The target was the molybdopterin synthase sulfur carrier subunit from Chloroflexota.

Target sequence: MTTVHVRLYAGLQDMIGARDIDMDLPAGATVARLREQLGQQYPVVQAFLPVLVCAVDEEYVPNEHVLREGDRVALIPPVSGGR

Starting antibody Fv, with heavy (HC) and light (LC) chains each numbered sequentially: VH: QVQLPESGPRLVKPSETLSLTCSVSGESSSLSIIFWTWIRQHPGKGLEWIGNIVAPPFRRYSPSLKTRLTISIDTSKNQFYLRLNSATAADTAVYYCARLLYELDPDGNLVYAIDVWGQGTTVTVSS VL: DIVMTQSPLSLPVTPGEPASISCRSSQSLLDSNGVSYLDWYLQKPGQSPQLLIYLASNRASGVPDRFSGSGSGTYFTLKISRVEAEDVGVYYCMQTYDFNPTFGQGTKVEIK

Modelled complex:
Amino acid sequence: MTTVHVRLYAGLQDMIGARDIDMDLPAGATVARLREQLGQQYPVVQAFLPVLVCAVDEEYVPNEHVLREGDRVALIPPVSGGR
Amino acid sequence: QVQLPESGPRLVKPSETLSLTCSVSGESSSLSIIFWTWIRQHPGKGLEWIGNIVAPPFRRYSPSLKTRLTISIDTSKNQFYLRLNSATAADTAVYYCARLLYELDPDGNLVYAIDVWGQGTTVTVSS
Amino acid sequence: DIVMTQSPLSLPVTPGEPASISCRSSQSLLDSNGVSYLDWYLQKPGQSPQLLIYLASNRASGVPDRFSGSGSGTYFTLKISRVEAEDVGVYYCMQTYDFNPTFGQGTKVEIK
């Protein structure tokens, strides 16, 4: 079991009702698994899952990126005009 | 129509900082993530990605330039910037700003591509 | 870095004839959803590059249907069914699989 600290940006904060959440993931989980589990926990964000960008240590990372215990993860949703 | 004019000095002395501005203009209302991108093209050669920035400011830099490179954004001015420290003759190139668009179209299909390029600005690094 | 290798590097063409350009990547560009992260750009003489094909096979808005892209994984092809004089320039493939985009060397297409 791996716990990551998730910072939510833009409309994700309003949809989920928090700026920060902790997520418990299976050991060896990737960003792809994080997206899936986020959608299961918060169905309201399902529409954003395919285009959600994940960043770790101020760099955005691909779906295959393996998450580690205590990682600080930012989730960036689409916004009007990409701003 | 989105436009991305580049501006900045066309001549830079060796060891000094190469600094460019991309001014973003035009209408864009689609729901997307945009990676605001710098690309360069050396004389007579191909294209090289330099780096990009998404707001809130998260960045990726080309590994070969990372130690000298800063990309920043000012959303209130609709501008993003390139700073390349310790310039050498090898940095002589045409510099492009570009919009790398990441979105779902109305049919739910992924779009991920550079759909808008600036006109390019030539920077020469010379004594 | 993912290395992109184009062939041929120079392609003299006769108007009205077909043309084909290949692009090979040093590793697979295919994700778990079946998407291949390979784009094609054309840089006409004196101009900035412009998008032709994105994600292997999708034509960008305004691109004539004589242009088509195919391929998956590590090998991709851009085809021009009937070359026109306005198609001259340098064609580049670009990968976006790992968020560190890299370009092929370019293929110069010119009228013989």

All structures and outcomes below are computed predictions, and none was measured in an experiment.

## Step 1: HC L104I

HC L104, in CDR-H3, rested against target V51 and was swapped for isoleucine. Predicted affinity decreased, so the starting design remained the baseline. I104 reached target V51 and P78, but HC L31 lost its contact with P78. The branched side chain may have displaced a neighbour instead of adding useful packing.

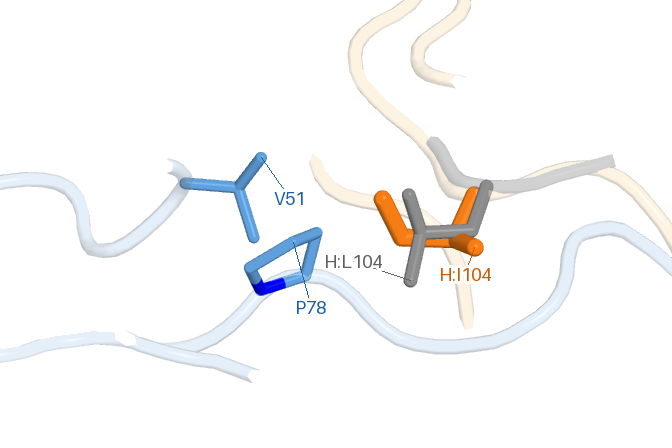
HC L104I with target V51 and P78; in all close-ups, old side chains are gray, new ones orange and target residues blue. In every panel, a dashed line is a polar contact in that particular model; the text follows the consensus of the predictions, so the two can differ.

## Step 2: HC R60V

HC R60, in CDR-H2, formed a salt bridge with target E59, hydrogen-bonded to the backbone of target Y60 and lay against that residue. With valine in its place, the design was far inferior by the score and was discarded. No reliable complex was predicted. Valine can make neither polar interaction, and in this setting apparently nothing compensated.

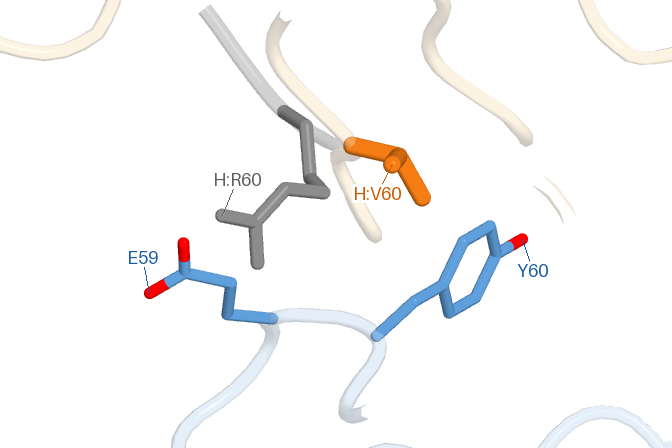
HC R60V with target E59 and Y60.

## Step 3: HC L31N, R60F, Y102F and LC Y97L

HC L31 (CDR-H1) contacted target P78 and V79, HC R60 held target E59 and Y60, HC Y102 (CDR-H3) covered target V51 and V53, and LC Y97 (CDR-L3) grazed target E64. Swapping all four sharply decreased predicted affinity. The variant had no dependable pose and was dropped. Losing the arginine was a plausible cause, given step 2, but the effects could not be separated.

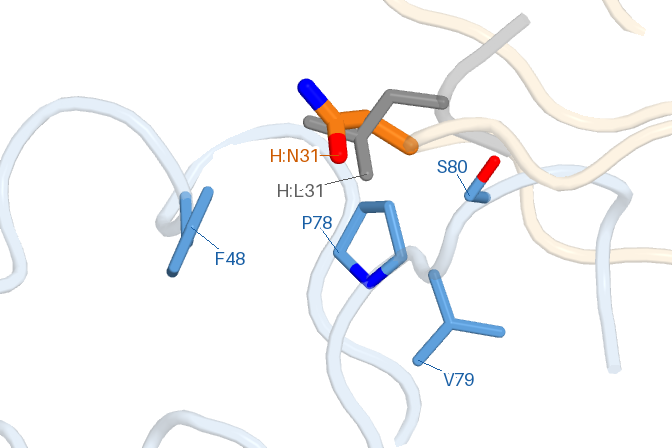
HC L31N with target F48, P78, V79 and S80.

## Step 4: HC S29Y, S30N and LC Y97L

HC S29 brushed target S80 and G81, HC S30 shared a backbone hydrogen bond with G81, and LC Y97 lay at the edge of target E64. Predicted affinity was essentially unchanged, and the baseline stayed.

None of the new residues made a lasting contact. The pose moved, and HC L31 and S32 let go of target P78 and V79. New bonds from HC R59 to target E58 and Y60, and from HC Y102 to the target V51 backbone, may have offset those losses.

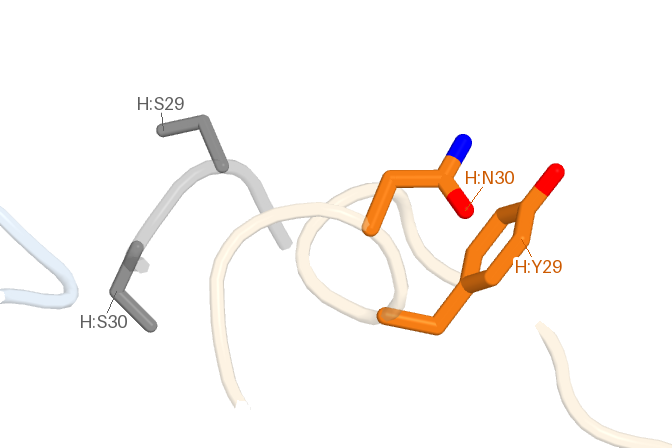
HC S29Y and S30N, with no target residue near enough to be drawn.

## Step 5: HC F35K

HC F35, at the end of CDR-H1, lay against target V53 and Y60. The lysine variant was far inferior by the score and was not kept. No credible pose emerged, probably because a charge was placed on a hydrophobic patch that the ring had covered.

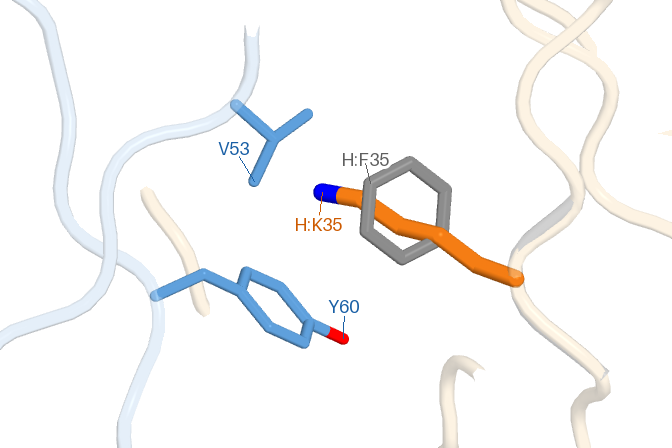
HC F35K with target V53 and Y60.

## Step 6: HC L31T, P56W, R59L and Y102G

HC L31 touched target P78 and V79, HC P56 touched target Y9, HC R59 paired its backbone with that of target E58, and HC Y102 covered target V51 and V53. Predicted affinity decreased greatly, leaving the baseline in place. The complex could not be modelled with confidence. Lost hydrophobic surface at HC 31 and 102, or added bulk at HC 56, could each have contributed.

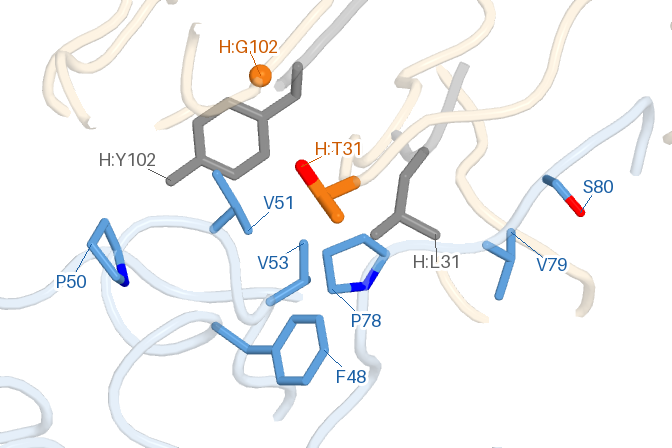
HC L31T and Y102G with target P50, V51, V53, P78 and V79.

## Step 7: HC R60E

This swap reversed the charge of HC R60, the partner of target E59 and Y60. The design was far inferior by the score and was rejected. It had no reliable pose, consistent with repulsion between the glutamate and target E58 and E59.

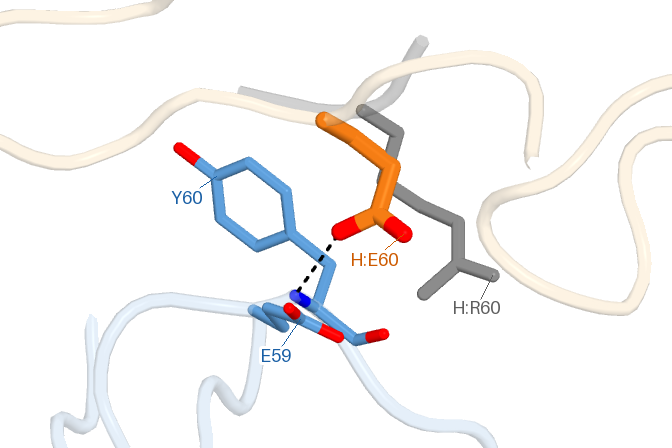
HC R60E with target E59 and Y60.

## Step 8: LC F99M

LC F99, in CDR-L3, sat against target Y60, V61 and P62. With methionine there, predicted affinity increased, and the variant became the baseline. M99 touched the same three residues, so the contacts did not explain the gain. A flexible hydrophobic chain may simply have fitted this loop better than a rigid ring.

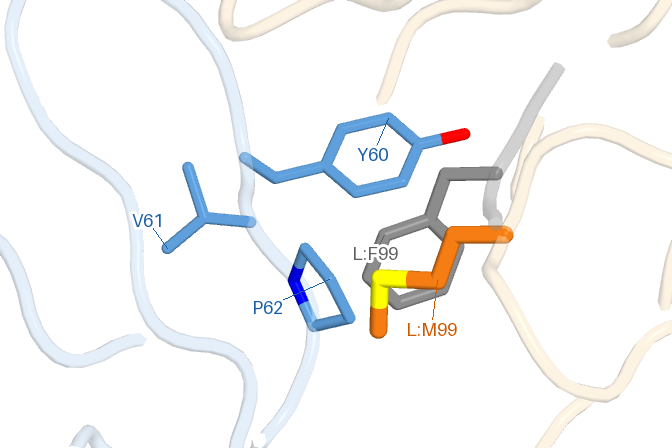
LC F99M with target Y60, V61 and P62.

## Step 9: HC V54I, F58Y and E103Q

In CDR-H2, HC V54 touched target Y60, while HC F58 nestled among target Y9, A55, E58, Y60, A74 and I76. HC E103, in CDR-H3, only skimmed target V51. The triple swap was superior by the score and was carried forward.

HC Y58 added a hydrogen bond to target Y9 and a contact with target D57, while HC I54 and Q103 kept their predecessors' partners. The salt bridge from HC R60 to target E59 disappeared, as did contacts from HC N78 to target R83 and HC L104 to target P50. This step alone could not apportion the gain.

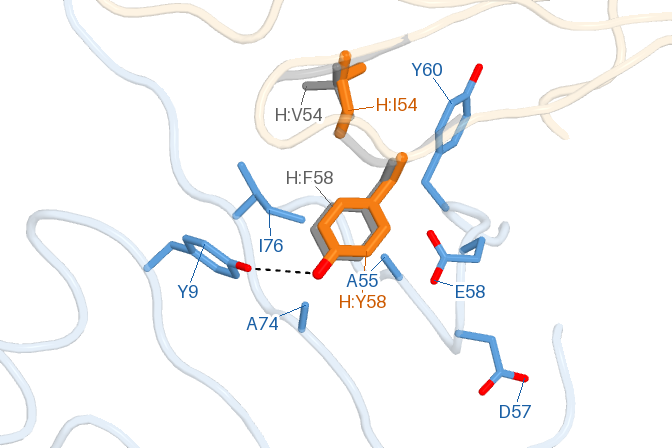
HC F58Y and V54I with target Y9, A55, D57, E58, Y60, A74 and I76.

## Step 10: HC S32G, Y58F and L104V

HC S32 made a backbone hydrogen bond with target V79, HC Y58 bonded to target Y9, and HC L104 contacted target V51. Predicted affinity decreased steeply, and the swaps were abandoned. HC V104 still reached V51, but HC F58 lacked the bond to Y9, and HC G32 merely brushed target P78 and V79. HC S30 and L31 also lost their contacts, suggesting that glycine may have loosened CDR-H1.

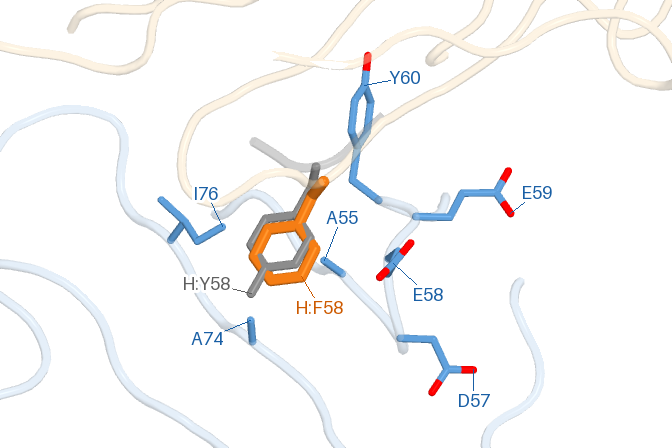
HC Y58F with target A55, E58, Y60, A74 and I76.

## Step 11: HC G26E, S32T and R59I

HC G26 had no stable target contact, whereas HC S32 and R59 made backbone hydrogen bonds with target V79 and E58, respectively. By the score, this combination was far inferior, and it was set aside. HC E26 made no steady contact and HC T32 kept its bond, but HC I59 only grazed target E58 to Y60. HC Y58 lost target D57 and Y60, and HC S30 lost target G81. Disturbed backbone pairing in CDR-H2 was one possible cause.

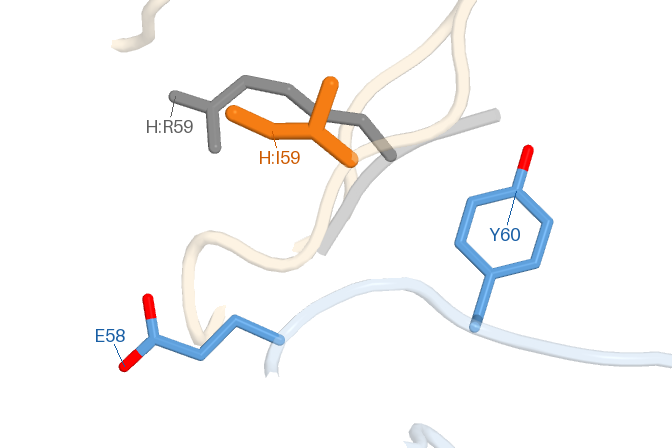
HC R59I with target E58 and Y60.

## Step 12: HC G26Q, I33F and L110V

HC I33 fitted against target V53, P77 and P78, HC L110 lightly touched target V51, and HC G26 had no steady partner. A large decrease in predicted affinity followed, so the baseline was retained. HC V110 settled against V51, but HC F33 lay at target Y9, I76 and V79 instead of the isoleucine's site. HC S30, L31 and S32 all lost contacts, so the ring may have been too bulky.

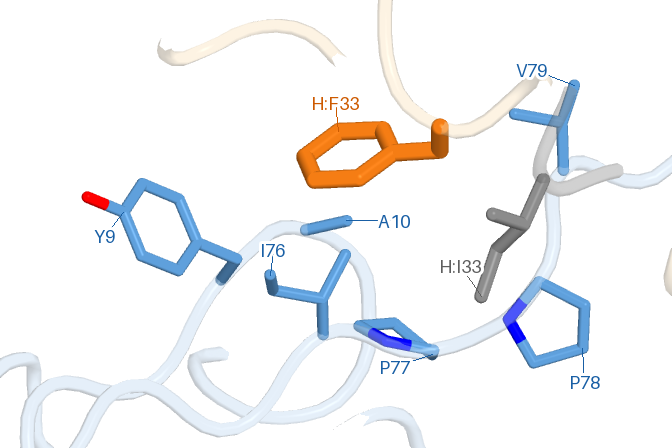
HC I33F with target Y9, I76, P77, P78 and V79.

## Step 13: HC Q103E

HC Q103, marginally in contact with target V51, was returned to glutamate. The variant was inferior by the score and was not adopted. E103 hovered near target P78, V79, G81 and R83 without a salt bridge, while HC L31 lost P78 and HC I54 lost target Y60. An unpaired charge seemed unfavorable here, implying that glutamine had contributed in step 9.

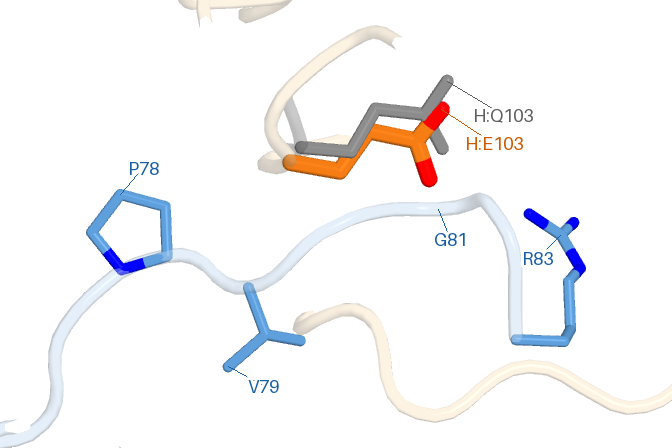
HC Q103E with target P78, V79, G81 and R83.

## Step 14: HC S30G, F35L and Y102F

HC S30 bonded through its backbone to target G81, and HC F35 touched target Y60. HC Y102 covered target V51 and V53 and hydrogen-bonded to the target P50 backbone. Predicted affinity decreased markedly, and the variant was discarded. Of these contacts, only the bond to P50 vanished, and a few formed elsewhere, so the contacts gave little explanation for so large a loss.

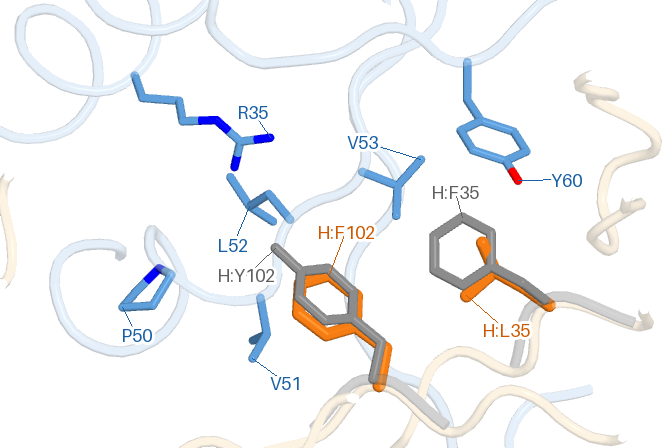
HC Y102F and F35L with target P50, V51, V53 and Y60.

## Step 15: HC Y102F

This single swap removed the hydroxyl of HC Y102, the residue bonded to target P50 and lying over target V51 and V53. The design was superior by the score and became the baseline. F102 kept both valine contacts, and HC R59 gained a salt bridge with target E58. The patch probably suited a purely nonpolar ring, which pointed to HC S30G, F35L or both as the liability in step 14.

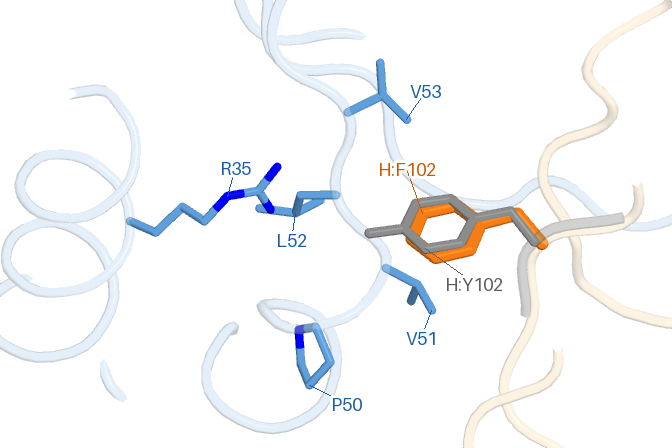
HC Y102F with target P50, V51, L52 and V53.

## Step 16: HC L31T, F35T, R60N and F102E

HC L31 contacted target P78 to S80, HC F35 touched target Y60, HC R60 engaged target E59 and Y60, and HC F102 covered target V51 and V53. Predicted affinity decreased drastically, and the baseline was kept. No trustworthy pose remained, plausibly because three hydrophobic contacts had turned polar just as the arginine was removed.

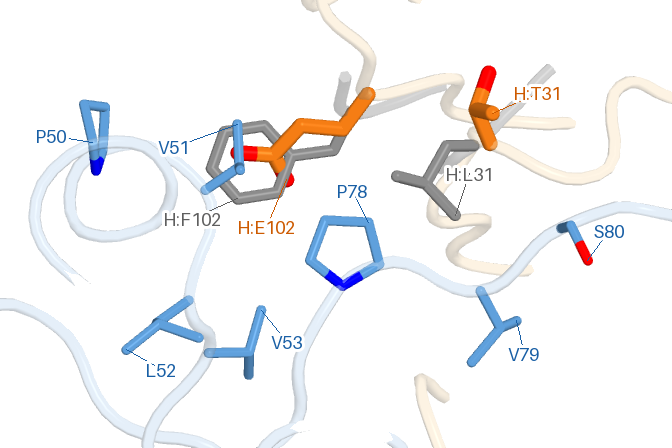
HC F102E and L31T with target V51, V53, P78, V79 and S80.

## Step 17: HC Q103E

HC Q103, still at the fringe of target V51, was swapped for glutamate in the baseline that now carried HC F102. The result was far inferior by the score and was dropped. The pose shifted, leaving E103 against target G81, again without a charged partner. HC L31 and S32 lost their hold on target V79, and new contacts from HC I33, R59 and F102 apparently did not compensate.

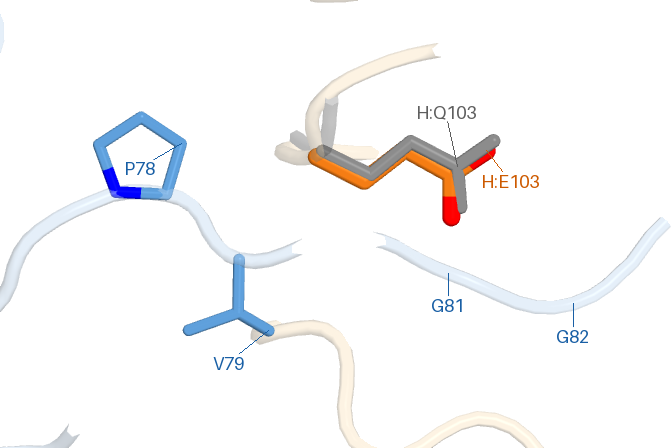
HC Q103E with target P78, V79, G81 and G82.

## Step 18: HC I54T, Y58F, R60V and Q103E

HC I54 touched target Y60, HC Y58 bonded to target Y9, HC R60 engaged target E59 and Y60, and HC Q103 skimmed target V51. Predicted affinity increased, and all four swaps were kept.

In a shifted pose, HC T54 hydrogen-bonded to target Y60, and HC V60 lay against the same tyrosine. HC F58 stayed in its pocket without the bond to Y9, and HC E103 formed a salt bridge with target R83. HC R59 added a backbone bond to Y60. R60V and Q103E had each been unfavorable alone, so the new arrangement probably accommodated them by replacing the arginine's polar contacts and pairing the glutamate. No single swap could be credited.

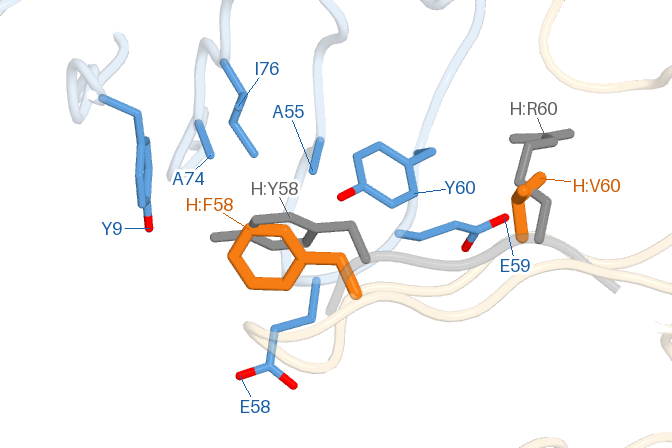
HC Y58F and R60V with target Y9, A55, E58, E59, Y60, A74 and I76.

## Final design and preferences of the target

The step 18 design was the best overall and was far superior to the start by the score, with a confidently predicted interface. Its net changes were HC V54T, R60V and Y102F, and LC F99M.

Final sequences: VH: QVQLPESGPRLVKPSETLSLTCSVSGESSSLSIIFWTWIRQHPGKGLEWIGNITAPPFRVYSPSLKTRLTISIDTSKNQFYLRLNSATAADTAVYYCARLLFELDPDGNLVYAIDVWGQGTTVTVSS VL: DIVMTQSPLSLPVTPGEPASISCRSSQSLLDSNGVSYLDWYLQKPGQSPQLLIYLASNRASGVPDRFSGSGSGTYFTLKISRVEAEDVGVYYCMQTYDMNPTFGQGTKVEIK

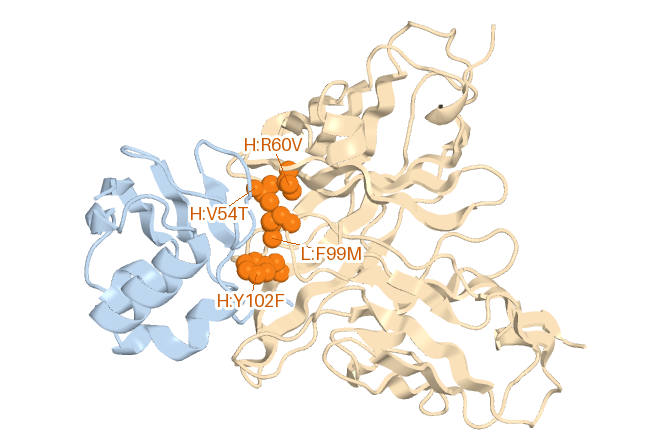
The final complex, with the target pale blue, the binder pale orange and side chains that differ from the start as orange spheres.

The predictions favored enclosing target Y60 with hydrophobic side chains at HC 35, HC 60 and LC 99, where methionine outperformed phenylalanine, together with a hydrogen bond from HC T54. They favored an aromatic ring at HC 58, in the pocket lined by target A55, A74 and I76, and backbone pairing from HC R59 to target E58 and Y60. HC K66 supplied a positive charge for target E59.

Target V53 and the stretch from I76 to V79 suited nonpolar partners: phenylalanine at HC 102, and aliphatic residues at HC 31, 33, 104 and 110. Glutamate at HC 103 was favored only in the design where it paired with target R83; otherwise glutamine was preferred.

The predictions disfavored lysine at HC 35, an acid at HC 60, isoleucine at HC 104, and removing HC R60 without compensating contacts. Glycine at HC 30 or 32, leucine at HC 35 and a ring at HC 33 were suspect, although each was tried only alongside other swaps.